Minibinder design against an Acidovorax ATPase

The target is an ATPase from Acidovorax sp. Root217, and the chain shown may be just one domain of the protein.

Target sequence: MSQSPFTAAAALGSVHSSHTIRIAAPADSALMFFTPEGESHWVPGWAPRYLNSLDGHTREGLVFTTGEADEFTIWLVSRFDTAERRAQYVRTTPALRTGTVEIACTPVGDSACDVTVGYALTALTPAGLESLGTYRGTAFVDMIEGWATLIHQRLPGLLLAGIGE

Starting binder, 82 residues: AAFPDFDTPEELMEGFVEFWEKAGPKYGGKGLNSAARAEFESFISQLEKQIDSEKDEKTRKKLKFMYNSAKLMLYEDLDEDR

Co-folded model of the target and the binder:
């Protein structure tokens, strides 16, 4: 039986990237910023459409969609662990890519935390393969650092809206 | 300068949101001119005063949350040990 080994995630049309940002909020609160409800307060154009919820509150098993056309994306909250300060999202963009987003919040003193964001994506189409570069290297770092900038710009508004309570 | 004084926690927090989203600082107060920094410090001082006098636990926790985050953003280098 012949085997053709494949190497490296990029050779297989995959990416695995991780980056840590510092957030000026407690770890328990910051986890809530990285939910579909929380992201509507700081992600431009973020407008989740909930398929199995009437209230939009985040819980394991929540299914929602975002985006339009080739960026239409189906999301599943596969893990939402407030005790361990971790969340995992399965995301599938049928025209482009599928995989997971992981969030882990680690306390830094009483009032700040480090948030590690991990992406593991596999291309589903040639267009998806061409677009994977935006999720690796400096492009990925810049994206996640940009999240910190956006969150900090919106931080009092997030807190006033009750996100992170 | 004559910065607004806010009478209630709700007015203060709403005023702070408006200020921050317009002039929002980066870590260590980066991007603030001296007038904006003074206004920011006025908000922090008012938050501290209202925390001290607020009897409703839920409101006081929200005020403390804003106060602590604001102080981190203005006075601390959160990235120093990263």
């Amino acid at each position: 039986m012949s085997q053709s080994p494949f190497t490296a995630a990029a050779a297989l049309g995959s990416v695995h990237s991780s980056h840590t940002i510092r957030i000026a909020a407690p770890a328990d609160s910051a986890l809530m910023f990285f939910t579909p409800e929380g992201e509507s307060h700081w992600v431009p154009g973020w407008a989740p459409r909930y398929l199995n919820s009437l209230d939009g509150h985040t819980r394991e098993g929540l299914v929602f969609t975002t985006g339009e056309a080739d960026e239409f994306t189906i999301w599943l909250v596969s893990r939402f662990d407030t005790a361990e300060r971790r969340a995992q999202y399965v995301r599938t963009t049928p025209a482009l890519r599928t995989g997971t987003v992981e969030i882990a919040c680690t306390p830094v003193g009483d009032s700040a935390c480090d948030v590690t964001v991990g992406y593991a994506l596999t291309a589903l189409t040639p267009a998806g393969l061409e677009s994977l570069g935006t999720y690796r290297g400096t492009a990925f770092v810049d994206m996640i650092e940009g999240w910190a900038t956006l969150i900090h710009q919106r931080l009092p508004g997030l807190l006033l809206a009750g996100i992170g309570e | 300068a004559a910065f607004p004084d806010f009478d209630t926690p709700e007015e203060l927090m709403e005023g702070f949101v408006e200020f921050w989203e317009k002039a929002g600082p980066k870590y260590g107060g980066k991007g603030l001119n001296s007038a904006a920094r003074a206004e920011f410090e006025s908000f922090i001082s008012q938050l501290e005063k209202q925390i001290d006098s607020e009897k409703d636990e839920k409101t006081r926790k929200k005020l403390k949350f804003m106060y602590n985050s604001a102080k981190l953003m203005l006075y601390e280098d959160l990235d120093e040990d990263r």

The site centres on a helical stretch of the target that displays H152, Q153, R154, L155, P156, G157, L159 and L160. Beside it lie a strand carrying R22, loops carrying A24, P26 and S111, and the acidic loop residue E165. The binder meets this surface with its first and third helices, the loop after helix 1 and its C-terminal tail.

All structures and binding outcomes here come from computation, and none has been measured. Each candidate is compared with the parent sequence, meaning the best design up to that point.

1. The K62V variant is predicted to underperform the parent sequence in binding by a wide margin. K62, in binder helix 3, hydrogen bonds to the backbone of target L160 and forms a salt bridge with E165. Valine is short and uncharged, so it makes neither interaction and only grazes target L159 and E165. The position appears to need lysine's reach and polar tip, and K62 is retained.

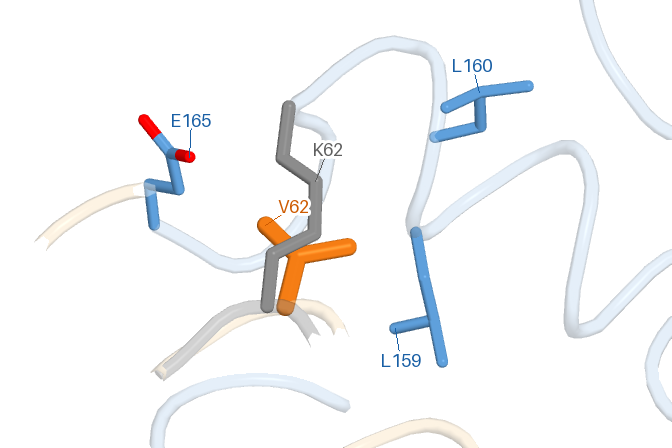
K62V near target L159, L160 and E165, with the old side chain in gray, the new one in orange and target residues in blue. Throughout, dashed lines are the polar contacts of just the one model drawn; some don't hold up in repeat predictions, and the text doesn't count them.

2. The binder is altered by R82Q, and its modelled grip on the target stays about as it was. R82 ends the binder's tail, lying against target I21 and R22 and pairing with E145. Glutamine keeps no lasting contact with the target. A salt bridge at a chain end is often mobile and exposed to water, which may be why this one is dispensable. The mutation is not carried forward.

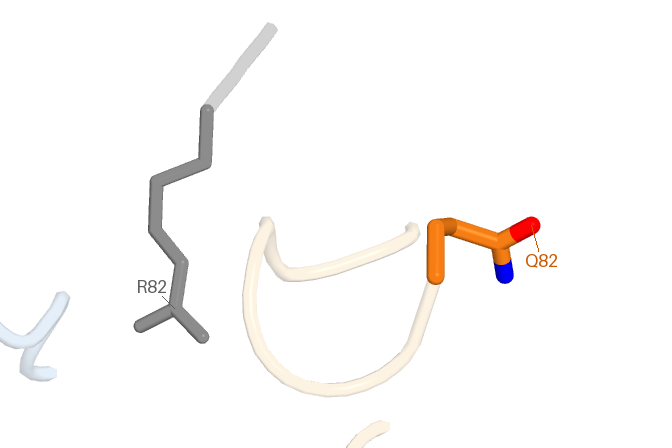
R82Q, with the old binder laid onto the new pose and no target residue near enough to draw.

3. The W20S variant is expected to keep roughly the affinity of the parent sequence. W20, in binder helix 1, donates a hydrogen bond to the backbone of target H152 and rests on Q153 and P156. Serine still touches P156 and bonds to the backbone of Q153 instead. Elsewhere, binder M73 trades target A24 for L155, L78 gains H152, and R82 leaves I21. The replacement bond and the repacking may make up for the missing ring. With no gain, W20 stays.

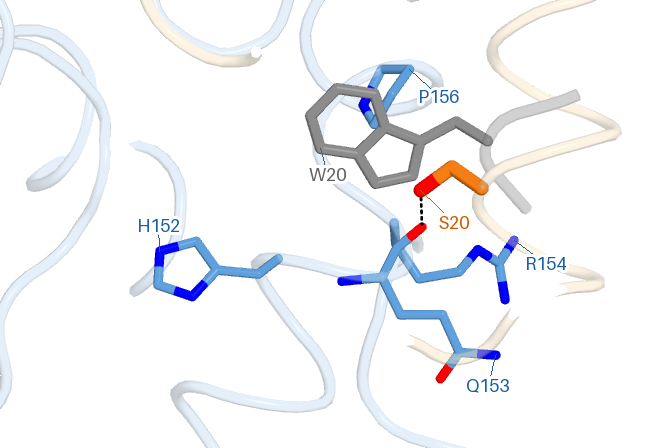
W20S beside target H152, Q153, R154 and P156.

4. Predicted binding by the W20L variant trails that of the parent sequence badly. Leucine is hydrophobic but has no side-chain donor for the target backbone, which both tryptophan and serine supply. That could be the cause, but the model cannot place this variant with confidence, so its contacts are unknown. It is dropped.

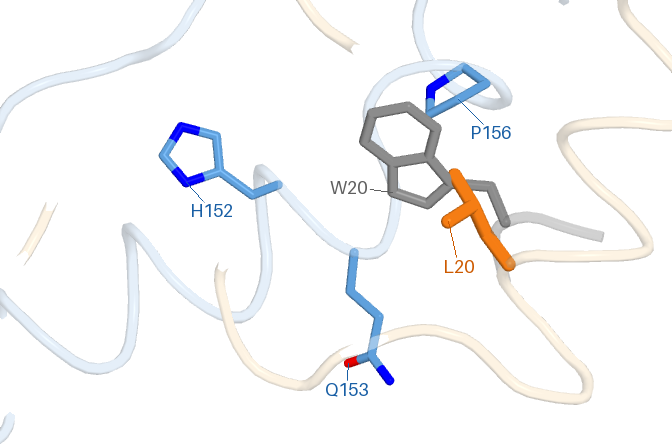
W20L with target H152, Q153 and P156.

5. Set against the parent sequence, the V17L variant binds much more weakly in the model. V17, in binder helix 1, covers target P156, G157 and L160, and leucine touches the same three. The changes lie around it: binder F16 leaves P156, E21 loses its salt bridge with R154, and K62 loses its bond to the L160 backbone. A new hydrogen bond from binder N68 to target S111 does not compensate. Glycine lets a helix approach closely, so a longer side chain over G157 probably shifts the whole fit. V17 is retained.

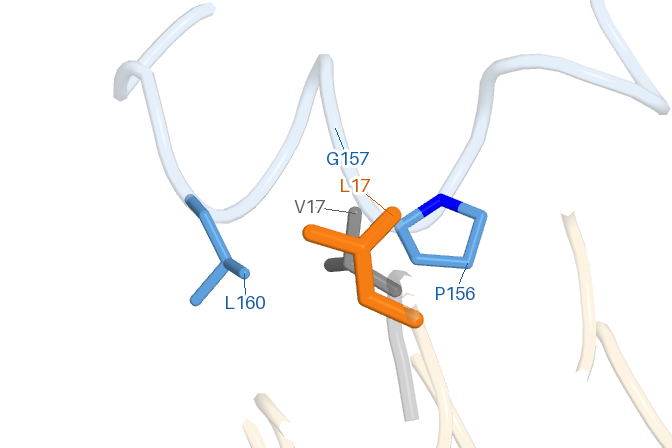
V17L over target P156, G157 and L160.

6. The computed interaction between the target and the K62L variant suffers severely. Leucine reaches farther than valine but likewise cannot bond to the backbone of target L160 or pair with E165. No reliable pose emerges, so the details are uncertain. Together the two substitutions suggest that hydrophobic bulk cannot replace the amine of K62, which stays.

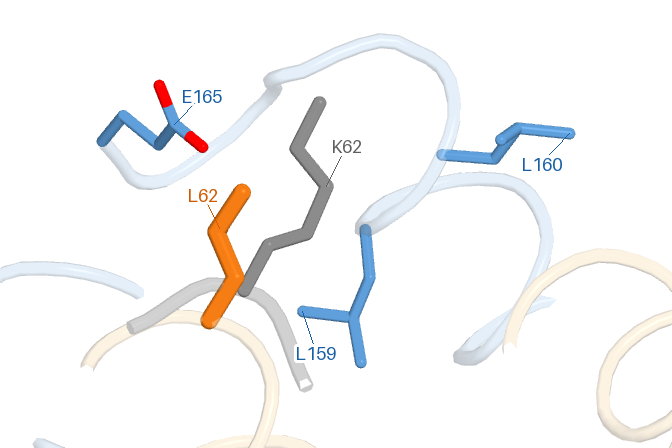
K62L with target L159, L160 and E165.

7. The Y27G variant is predicted to outperform the parent sequence in binding. Y27, in the loop after binder helix 1, lies on target R22 and H152, whereas glycine only brushes T149 and Q153. Binder M73 gains contact with target L155, and R82 loses I21. The contacts alone do not account for the gain. Removing the ring may relieve crowding, or glycine may allow a more suitable loop shape. Y27G becomes part of the parent sequence.

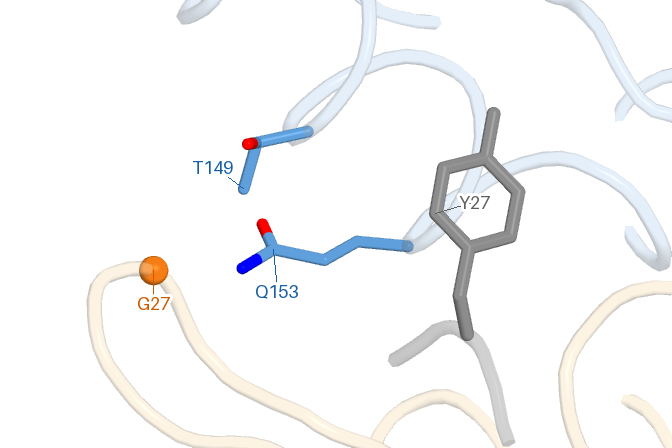
Y27G near target T149 and Q153, with the old binder laid onto the new pose.

8. The binder is altered by F16I, which greatly loosens its predicted grip on the target. F16, in binder helix 1, sits against target P156. Isoleucine does too, and binder N68 gains contact with S111, so no lost contact explains the drop. Aromatic rings stack well on proline, and a branched aliphatic side chain may fit it less well or support the binder's own core poorly. F16 is retained.

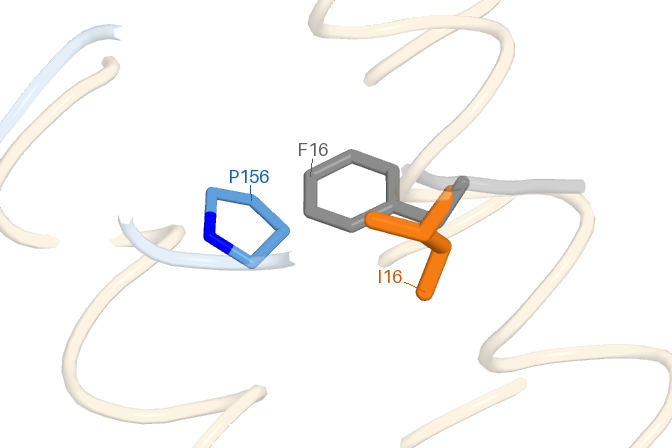
F16I next to target P156.

9. The V17I variant is expected to lose much of its affinity for the target. Isoleucine keeps valine's contacts with target P156, G157 and L160, and binder K62 adds packing against E165. These contacts reveal no defect. However, leucine and isoleucine are each one carbon larger than valine and both fare poorly, which suggests there is no spare room here. V17 stays.

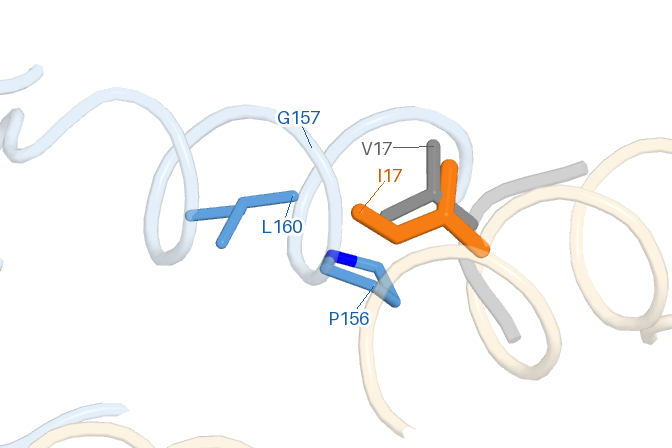
V17I over target P156, G157 and L160.

10. Computed binding by the E21Q variant resembles that of the parent sequence. E21, in binder helix 1, lies against target R154 and forms a salt bridge with it. Glutamine has a similar shape but no charge, and makes only glancing contact with R154. The ion pair seems to add little, perhaps because water competes for both partners. The mutation is not kept.

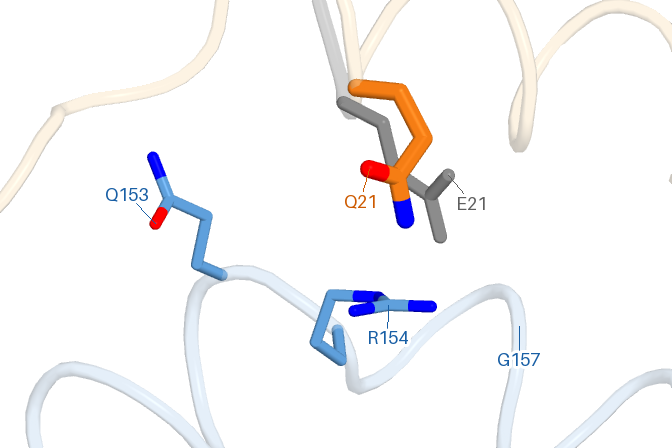
E21Q near target Q153, R154 and G157.

11. Compared with the parent sequence, the S69I variant is predicted to bind far more weakly. S69, in binder helix 3, hydrogen bonds to the backbone of target A24 and touches L155. Isoleucine gives up that bond and contacts L155 and L159. Binder K62 also loses its bond to the L160 backbone, while N68 gains one to S111. Despite its hydrophobic neighbours, this spot seems to suit a small hydroxyl, and extra bulk may displace helix 3. S69 is retained.

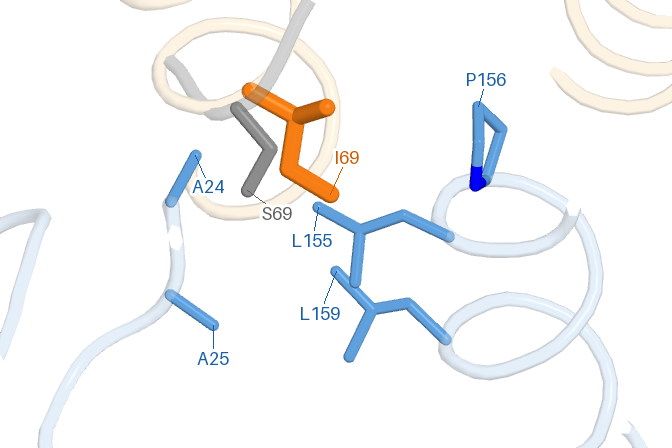
S69I among target A24, A25, L155, P156 and L159.

12. The modelled interaction between the target and the W20Q variant suffers heavily. The pose is too uncertain to show what replaces tryptophan's contacts with target H152 and P156. Glutamine can donate hydrogen bonds, so merely having a donor is not enough, and the tolerance of serine rules out a simple need for bulk. One inference that fits all three substitutions is that the donor must be well placed to meet the target backbone. W20 stays.

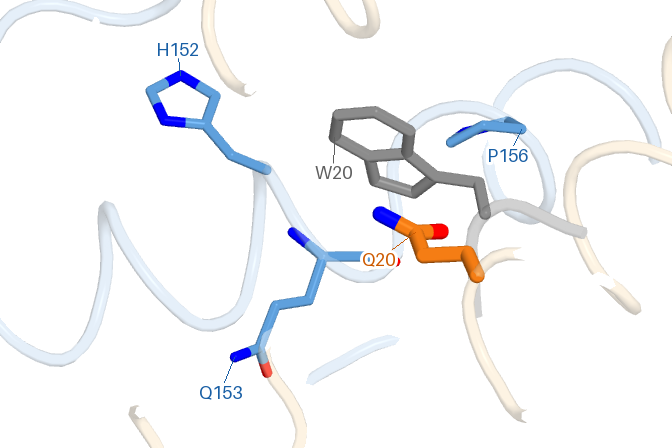
W20Q with target H152, Q153 and P156.

13. The M66V variant's predicted binding falls far short of the parent sequence's. M66, in binder helix 3, spans target P156 and L159, while valine reaches only L159. The shorter side chain probably leaves a gap in the hydrophobic centre of the interface, and its branching is also less suited to a helix. M66 is retained.

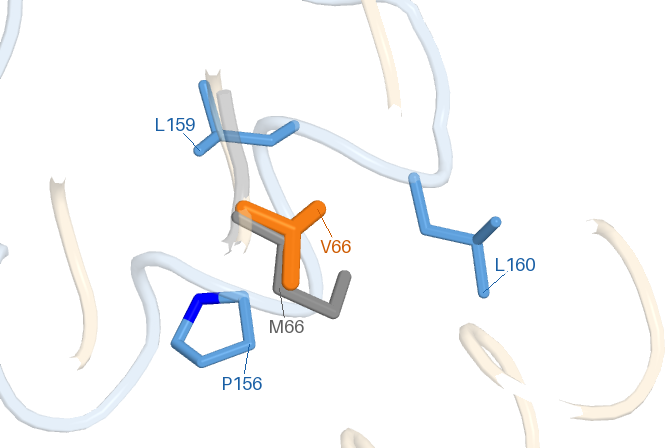
M66V beside target P156, L159 and L160.

14. The binder is altered by F65R, and its computed grip on the target tightens. F65, in binder helix 3, covers target A25, P26, S29 and L159. Arginine leaves that patch and lies against E165, while binder M66 gains contact with L160. A positive charge near the acidic E165 is a plausible source of the gain, although this model shows no salt bridge from R65. F65R joins Y27G in the parent sequence.

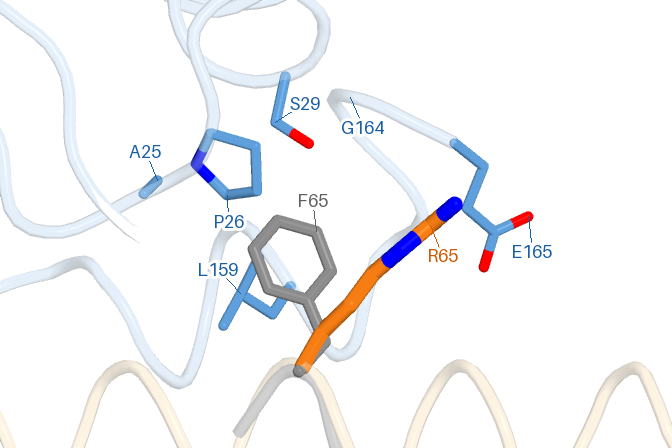
F65R with target A25, P26, S29, L159, G164 and E165.

15. The M73I variant is expected to gain affinity for the target. In the parent sequence, M73 of binder helix 3 touches target H152, L155 and P156, whereas isoleucine sits on A24 and H152. Binder R65 now packs against L159, hydrogen bonds to its backbone and forms a salt bridge with E165. Meanwhile binder K62 gives up its own bridge to E165, M66 leaves L159, and S69 leaves L155. The more compact side chain may let helix 3 settle so that R65 engages fully. M73I is carried forward.

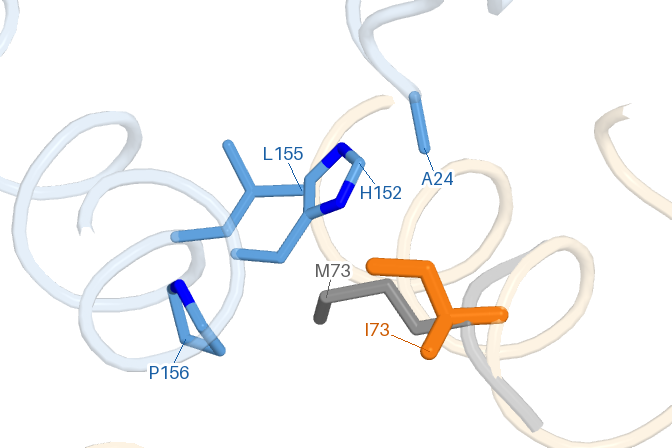
M73I among target A24, H152, L155 and P156.

16. Predicted binding by the F3V variant is about level with that of the parent sequence. Position 3 lies in the binder's N-terminal loop, and neither side chain makes a stable contact with the target. Binder R65 swaps its L159 contacts for packing on P26 and a hydrogen bond to S29, and S69 regains L155. This suggests that the arginine has more than one comparable arrangement. F3V is not kept.

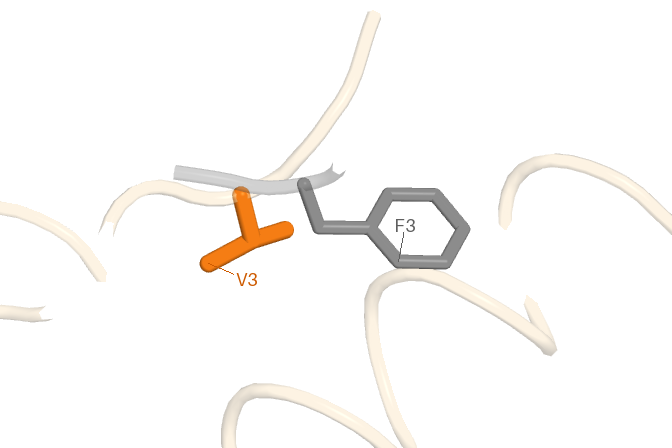
F3V, with no target residue close enough to be drawn.

The best design overall is Y27G/F65R/M73I. It is predicted to bind far better than the starting binder, and its interface is modelled with confidence.

Final sequence: AAFPDFDTPEELMEGFVEFWEKAGPKGGGKGLNSAARAEFESFISQLEKQIDSEKDEKTRKKLKRMYNSAKLILYEDLDEDR

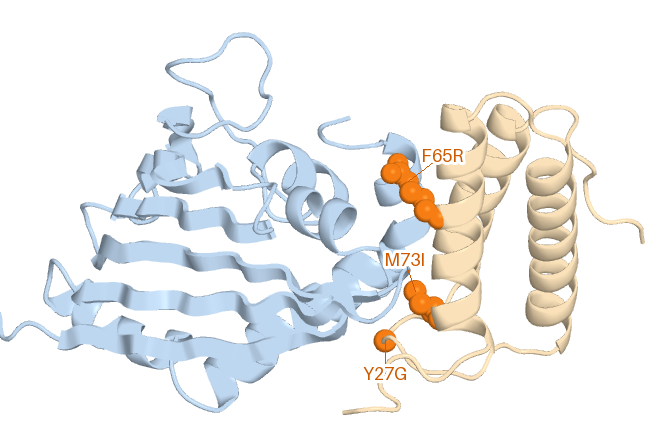
The final complex, with the target in pale blue, the binder in pale orange and the side chains that differ from the start as orange spheres.

The predictions favor a closely fitted hydrophobic centre over target P156, G157 and L160. On the binder this means an aromatic ring at 16, a side chain no larger than valine at 17 and a long, flexible one at 66. Isoleucine is preferred to methionine at 73, against target A24 and H152, and glycine to tyrosine at loop position 27.

Around that centre, the models favor hydrogen bonds to the target's backbone: binder W20 to H152, K62 to L160, R65 to L159 and S69 to A24. Positive side chains at 62 and 65 suit the region around target E165, while the salt bridges made by binder E21 and R82 each appear dispensable. The changes to avoid are aliphatic replacements for F16 or K62, added bulk at 17 or 69, shortening M66 to valine, and leucine or glutamine at 20, where serine is tolerated.